Fitting a nanobody to the ribonuclease P protein

A tyrosine on a helix offers its broad aromatic ring at one side of this binding site, with a beta sheet and several positively charged side chains nearby. It belongs to the protein component of ribonuclease P from Bacillota, part of the enzyme that trims precursor tRNA. The binder is a nanobody, and both chains are numbered sequentially, without an antibody scheme. Every structure and outcome here is a prediction, and none has been checked in the lab.

The target sequence: MNKDQTLRNNKEFRYVYDKGKSFANKYIVMFFIKNELGFNRVGFSTTKKLGNSVVRNKFKRRMKESYRLNKDKFKQGYDIVFLSRPSAKDIDYKSIESAILHLGKISKLLIKG

The starting nanobody: EVQLVESGGGVVQPGGSLRLSCAASGFTEDDIRFSWVRQAPGKGPEWVSSIILLIDILLYADSVKGRFTISRDNSKNTLYLQMNSLRPEDTALYYCARDGGDDSEPGSRGYFDHSSQGTLVTVSS

Folding the sequences together gives this model.
Amino acid sequence: MNKDQTLRNNKEFRYVYDKGKSFANKYIVMFFIKNELGFNRVGFSTTKKLGNSVVRNKFKRRMKESYRLNKDKFKQGYDIVFLSRPSAKDIDYKSIESAILHLGKISKLLIKG
Amino acid sequence: EVQLVESGGGVVQPGGSLRLSCAASGFTEDDIRFSWVRQAPGKGPEWVSSIILLIDILLYADSVKGRFTISRDNSKNTLYLQMNSLRPEDTALYYCARDGGDDSEPGSRGYFDHSSQGTLVTVSS
Repeated sequence: MNKDQTLRNNKEFRYVYDKGKSFANKYIVMFFIKNELGFNRVGFSTTKKLGNSVVRNKFKRRMKESYRLNKDKFKQGYDIVFLSRPSAKDIDYKSIESAILHLGKISKLLIKG
Repeated sequence: EVQLVESGGGVVQPGGSLRLSCAASGFTEDDIRFSWVRQAPGKGPEWVSSIILLIDILLYADSVKGRFTISRDNSKNTLYLQMNSLRPEDTALYYCARDGGDDSEPGSRGYFDHSSQGTLVTVSS
């Protein structure tokens, strides 16, 4: 994803946390709010309970890659934050991808069809 | 089901302090965000403060930053709002609200789920 499609600073993350809706499954919480840009901006965060910085950074990279490969399935025009839960510590990539797509489904952010 | 009961409101002079409490009947690992919201007479609801439980991020409206502090006591399932340096414009009915994040109900989850009366704060000289 290019720089325009990512949330980059604390102010952008804070706005989504402050005003956004949230949906969760066992592994990941998704916060989101409509923006006025016509495209999605996505941020990735982890709870410190997930593990040390190596574990957390690996998990962030996996969430980012999962979204990147599936971004065309998502409706556009939203600022989105994906936040790991502690129970996600040891799940594999396929489970991360499934969790992200499930959040898209239950939040009605997936394009129908 | 989480039930929320607010308390601690009252009448106070400008510059005074109050501590509001929000007792929950049970926090669960599904709880994502707890919020304080206020509604002044003749106005719509105004978000005041939130806590994002998974990462302990504390969030405040600009109008209350530096004066109000949100906190929680996990052992008592209680959310607090410490209000200092109160001003007449802080006069309102204060509510707490939860957002569990998973919801089949349209649009209302994570917003003000009011089965409670709130607690009235009046700041007047």

That tyrosine is the target's Tyr17, and the binder's Ile55, Ile57 and Leu59, in and just after CDR2, rest against it. Next door, binder Leu54 lies on target Leu83 and Pro86, while binder Asp30 forms a salt bridge with target Arg85. This nanobody is the first working design, and any mutant that improves on the working design replaces it.

Does L54Q/L58F/D99L/G101D make the nanobody bind better? No, it is predicted to bind worse. Binder Leu54 had its nonpolar contacts and a backbone hydrogen bond to target Thr47, and binder Asp99 had a hydrogen bond to target Ser22. The other two positions only grazed the target. The mutant cannot be placed reliably, so its contacts cannot tell us which edit is responsible.

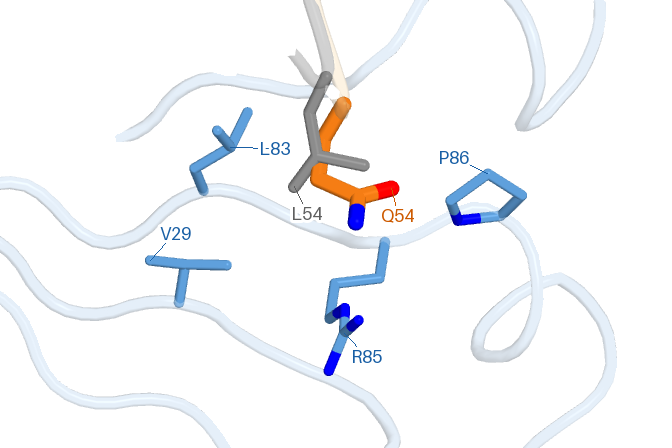
L54Q, with the old side chain in gray, the new one in orange, and target Val29, Leu83, Arg85 and Pro86 in blue. Here and below, any dashes link polar atoms that lie close in one sampled model; the discussion ignores those that don't recur across predictions.

Is R33M/G110H a tighter or a looser binder than the working design? Tighter, by prediction, and both edits are kept. Binder Arg33, at the end of CDR1, hydrogen bonded to the backbone of target Tyr17 and Gly20. Methionine makes no lasting contact, nor does either residue at binder position 110. The nanobody shifts, gaining a backbone hydrogen bond from its Gly101 to target Arg85 and losing, among other contacts, the bond from its Asp99 to target Ser22. These exchanges do not clearly explain the gain.

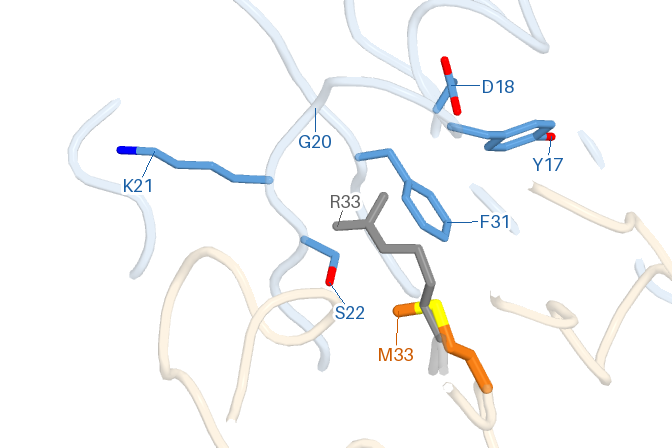
R33M beside target Tyr17, Gly20, Ser22 and Phe31.

In what direction, if any, does S104L move binding? Downward, in the model. Binder Ser104, in CDR3, had no persistent contact to lose, and the leucine version has no dependable pose, so the cause is unclear. Serine stays.

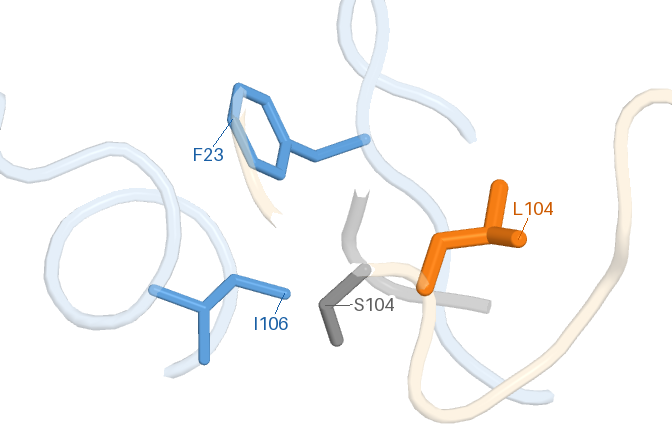
S104L near target Phe23 and Ile106.

Does E105G improve binding? Yes, predicted binding rises sharply, and the edit is carried forward. Binder Glu105 had no stable partner, and glycine only brushes target Gly20 and Ser22, but the pose changes around it. Binder Asp103 gains a salt bridge to target Lys21 and a backbone-to-backbone hydrogen bond with Ser22, binder Asp102 settles on target Phe23, and binder Gly101 lets go of target Arg85. Glycine's small size and flexibility probably let CDR3 lie along this target strand.

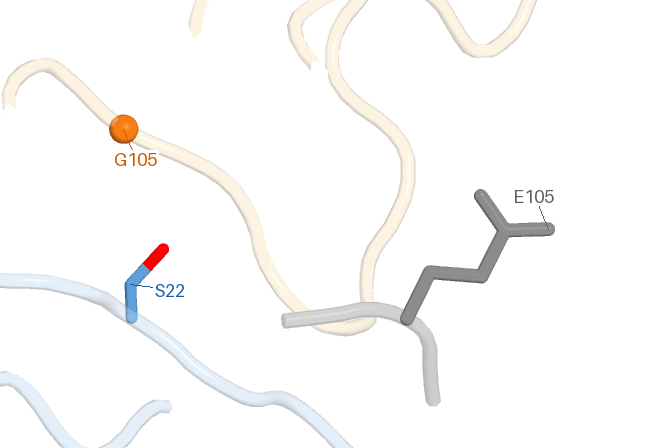
E105G beside target Ser22, with the old binder laid onto the new pose.

Does G101I/D103Y/S104H/G107H bind more tightly or more loosely? More loosely, the model predicts. The binder's Asp103 and Ser104 paired their backbones with target Ser22, and its Gly107 did so with target Gly20. None of their replacements holds a steady contact, and the salt bridge to target Lys21 goes too, while binder position 101 stays marginal. A new salt bridge from binder Lys65 to target Asp18 apparently cannot make up for the detached loop.

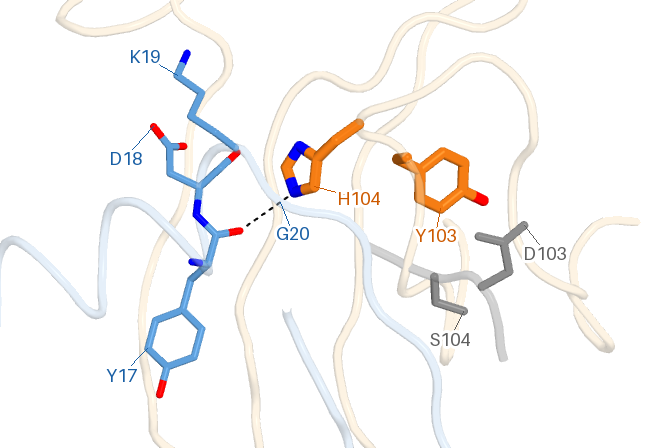
D103Y and S104H with target Tyr17, Asp18, Lys19 and Gly20, the old binder laid onto the new pose.

Which way, if at all, does I57R/L59K move binding? Steeply downward, by prediction. Binder Ile57 lay against target Arg14 and Tyr17, and binder Leu59 against target Tyr17 and Asp18. No trustworthy pose emerges for the mutant. Two charged side chains are probably a poor cover for the tyrosine ring, and target Arg14 may repel them.

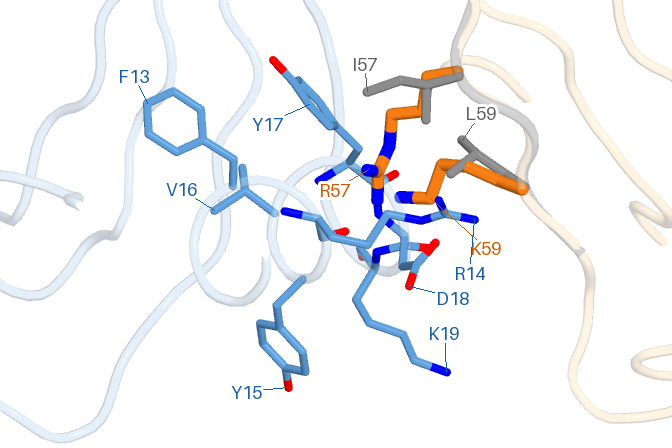
I57R/L59K near target Arg14, Tyr17 and Asp18, with the mutant laid onto the earlier pose.

Does M33Y/L58T help the nanobody bind? Yes, computed binding goes up, and both edits join the working design. Where binder Met33 only skimmed target Ser22, tyrosine makes a hydrogen bond to it. Binder position 58 bonds to target Arg14 through its backbone, which threonine does just as leucine did. The new bond is a plausible cause, though the two edits are not separated.

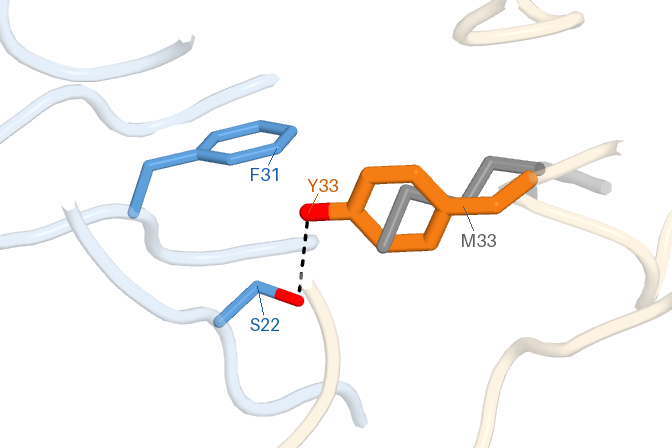
M33Y beside target Ser22 and Phe31.

Is D103F tighter or looser than the working design? Much looser, in the model. Binder Asp103 had a salt bridge to target Lys21, a backbone pairing with Ser22 and contact with Phe23. Phenylalanine only grazes the latter two, and binder Pro106 comes off target Asp18. In this pose, a small acid seems to fasten the loop in a way that a bulky, uncharged ring cannot.

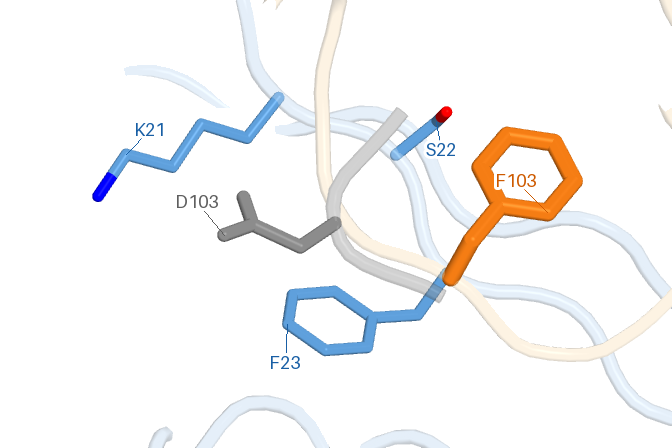
D103F beside target Lys21, Ser22 and Phe23.

Where does Y33N/I57L take binding? Far downward, according to the prediction. Binder Tyr33 bonded to target Ser22 and binder Ile57 sat on target Tyr17, whereas the mutant's placement is uncertain. Asparagine may be too short to reach the serine, and leucine's different branching may fit the ring less well. Either or both could be at fault.

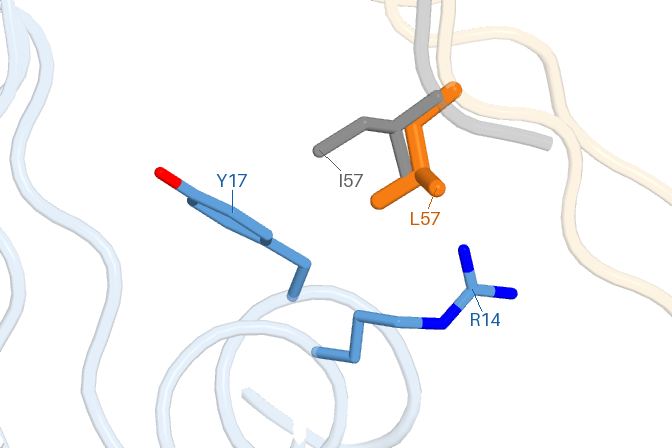
I57L beside target Arg14 and Tyr17.

Does D102L strengthen binding? No, it is expected to weaken it. Binder Asp102 touched the target only lightly, and leucine finds a contact on target Lys26, while binder Arg109 gains bonds to the backbone of target Tyr17 and Asp18. But neighbouring binder Asp103 loses its hold on target Lys21, Ser22 and Phe23, which seems to cost more than the new contacts repay.

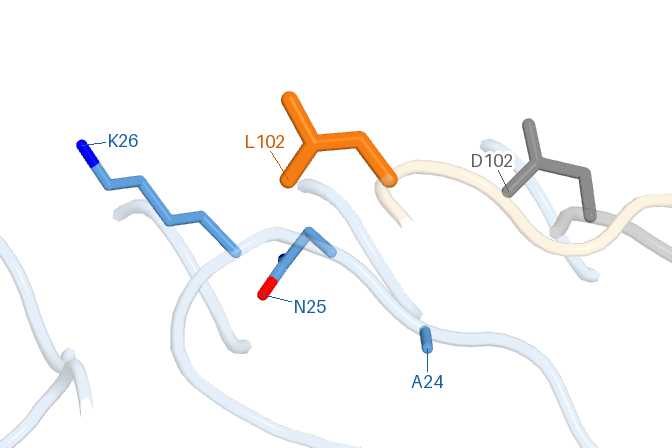
D102L near target Ala24, Asn25 and Lys26, with the old binder laid onto the new pose.

Is D30N/S108D the tighter or the looser binder? Looser by a wide margin, as computed. Binder Asp30 had a backbone hydrogen bond to target Arg85, which asparagine hardly reaches. Binder position 108 trades a faint touch on target Lys21 for one on Ser22. The salt bridges from binder Asp62 and Asp103 to target Lys19 and Lys21 also vanish. Removing an acid beside an arginine may hurt, but so may the edit in CDR3.

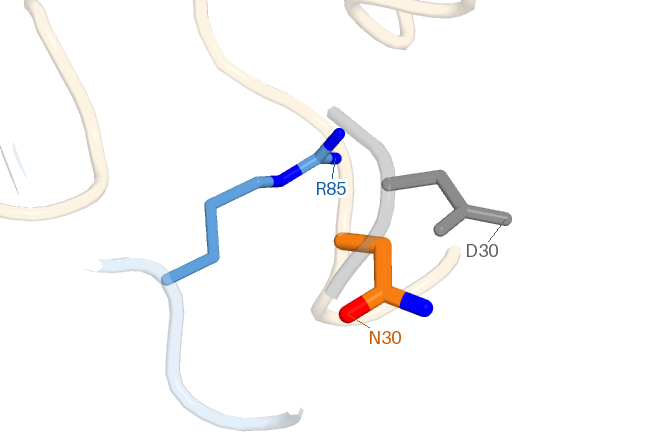
D30N beside target Arg85.

In what direction does L54H push binding? Strongly downward, the model says. Binder Leu54 nestled against target Leu83 and Pro86 with its backbone bonded to Thr47, and with histidine no reliable pose is found. A flat, polar ring probably suits this nonpolar patch poorly.

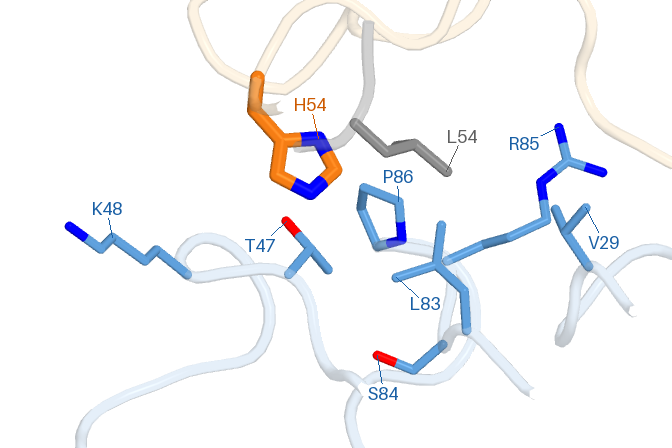
L54H among target Thr47, Leu83, Arg85 and Pro86.

Does L54Q on its own make binding better? No, predicted binding is far worse. Glutamine keeps the backbone bond to target Thr47 and the contact with Leu83, but no longer lies on Pro86, and binder Pro106 leaves target Asp18. Together with the histidine result, this suggests that leucine's branched hydrocarbon matters beyond the backbone bond. It may also account for some of the first mutant's loss.

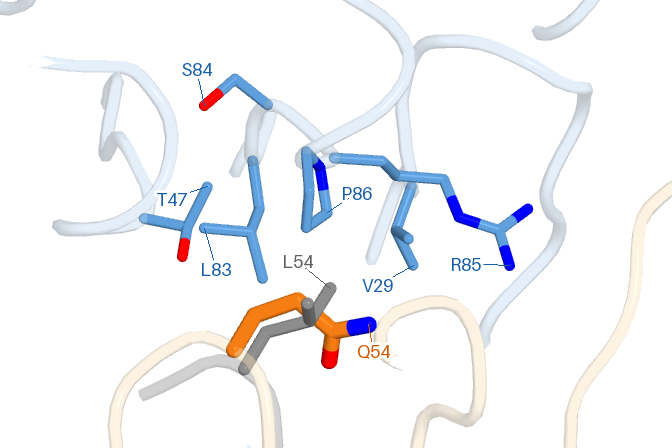
L54Q among target Thr47, Leu83, Arg85 and Pro86.

Is I55V/P106E tighter or looser? Neither, as its predicted affinity about matches the working design, which stays unchanged. Valine at binder position 55 touches target Tyr17 and Leu83 just as isoleucine did, while binder position 106 moves from target Asp18 to Phe23. In the shifted pose, binder Asp103 loses its contacts, but binder Glu29 meets target Lys49, and binder Gly100 and Gly105 make backbone bonds to target Arg85 and Ala24, respectively. The trade appears to be even.

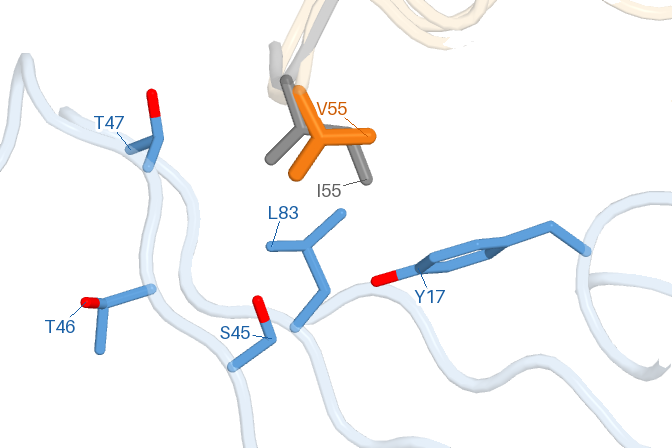
I55V beside target Tyr17, Thr47 and Leu83.

Which way, if any, does L59H/G100M move binding? Sharply downward, in the prediction. Binder Leu59 rested on target Tyr17 and Asp18, and binder Gly100 only just reached target Ala24. The mutant has no reliable placement to compare. As with the earlier lysine, a polar residue at binder position 59 may cover the tyrosine poorly, but methionine could also crowd or stiffen CDR3, and neither edit is tested alone.

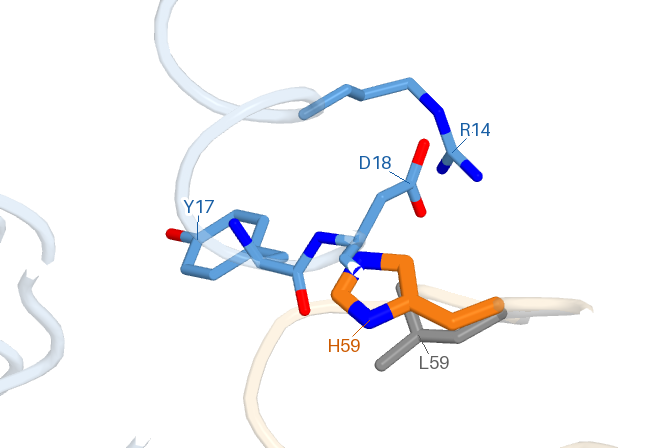
L59H near target Arg14, Tyr17 and Asp18, with the mutant laid onto the earlier pose.

Does F34L/I55V/S104D/P106E make the nanobody bind better? Yes, predicted binding goes up, and all four edits are kept. Binder Val55 again rests on target Tyr17 and Leu83, and binder Glu106 on target Phe23. Binder position 104 gives up its backbone pairing with target Ser22 to lie against target Asn25 and His102, reasonable polar neighbours for an aspartate. The pose shifts, releasing binder Asp103 and bringing binder Glu29 and Asp30 onto target Lys49 and Pro86. Only F34L and S104D distinguish this mutant from I55V/P106E. The aspartate is the more visible candidate, but binder position 34, with no steady target contact before or after, could act from within the fold.

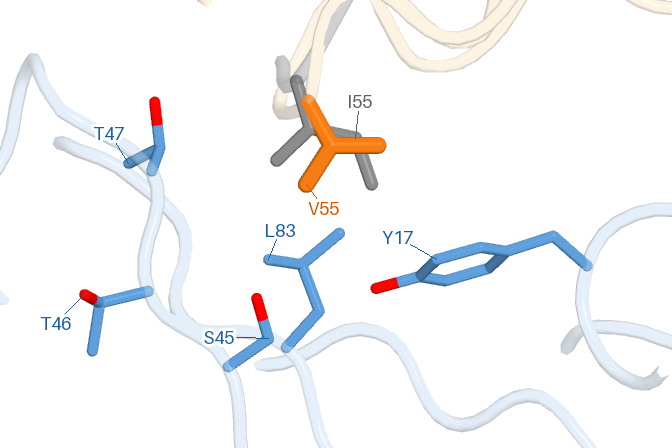
I55V beside target Tyr17, Ser45, Thr47 and Leu83.

That mutant is the best design overall, with a confidently modelled interface and far better predicted binding than the start. It carries R33Y/F34L/I55V/L58T/S104D/E105G/P106E/G110H.

The final nanobody: EVQLVESGGGVVQPGGSLRLSCAASGFTEDDIYLSWVRQAPGKGPEWVSSIILLVDITLYADSVKGRFTISRDNSKNTLYLQMNSLRPEDTALYYCARDGGDDDGEGSRHYFDHSSQGTLVTVSS

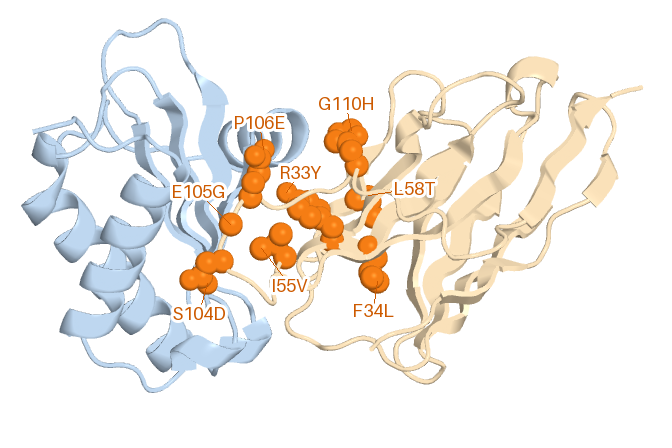
The whole final complex, with the target in pale blue, the binder in pale orange and the side chains that differ from the start as orange spheres.

Against this target, the predictions favor a nonpolar CDR2 covering target Tyr17, Leu83 and Pro86: leucine at binder position 54, isoleucine or valine at 55, isoleucine at 57 and leucine at 59. The evidence is firmest at 54, the only one of these edited alone. Around that core, they favor binder Asp30 beside target Arg85 and binder Tyr33 reaching target Ser22, though both preferences rest on paired edits.

They also favor a CDR3 that pairs its backbone with the target strand around Ser22, with glycine at binder position 105. In one pose binder Asp103 anchors that loop to target Lys21, and in the final pose binder Asp104 and Glu106 sit farther along, by target Asn25 and Phe23. The changes to avoid are polar or positively charged side chains in the nonpolar core, and bulky replacements for the small, polar residues at binder positions 102 to 104.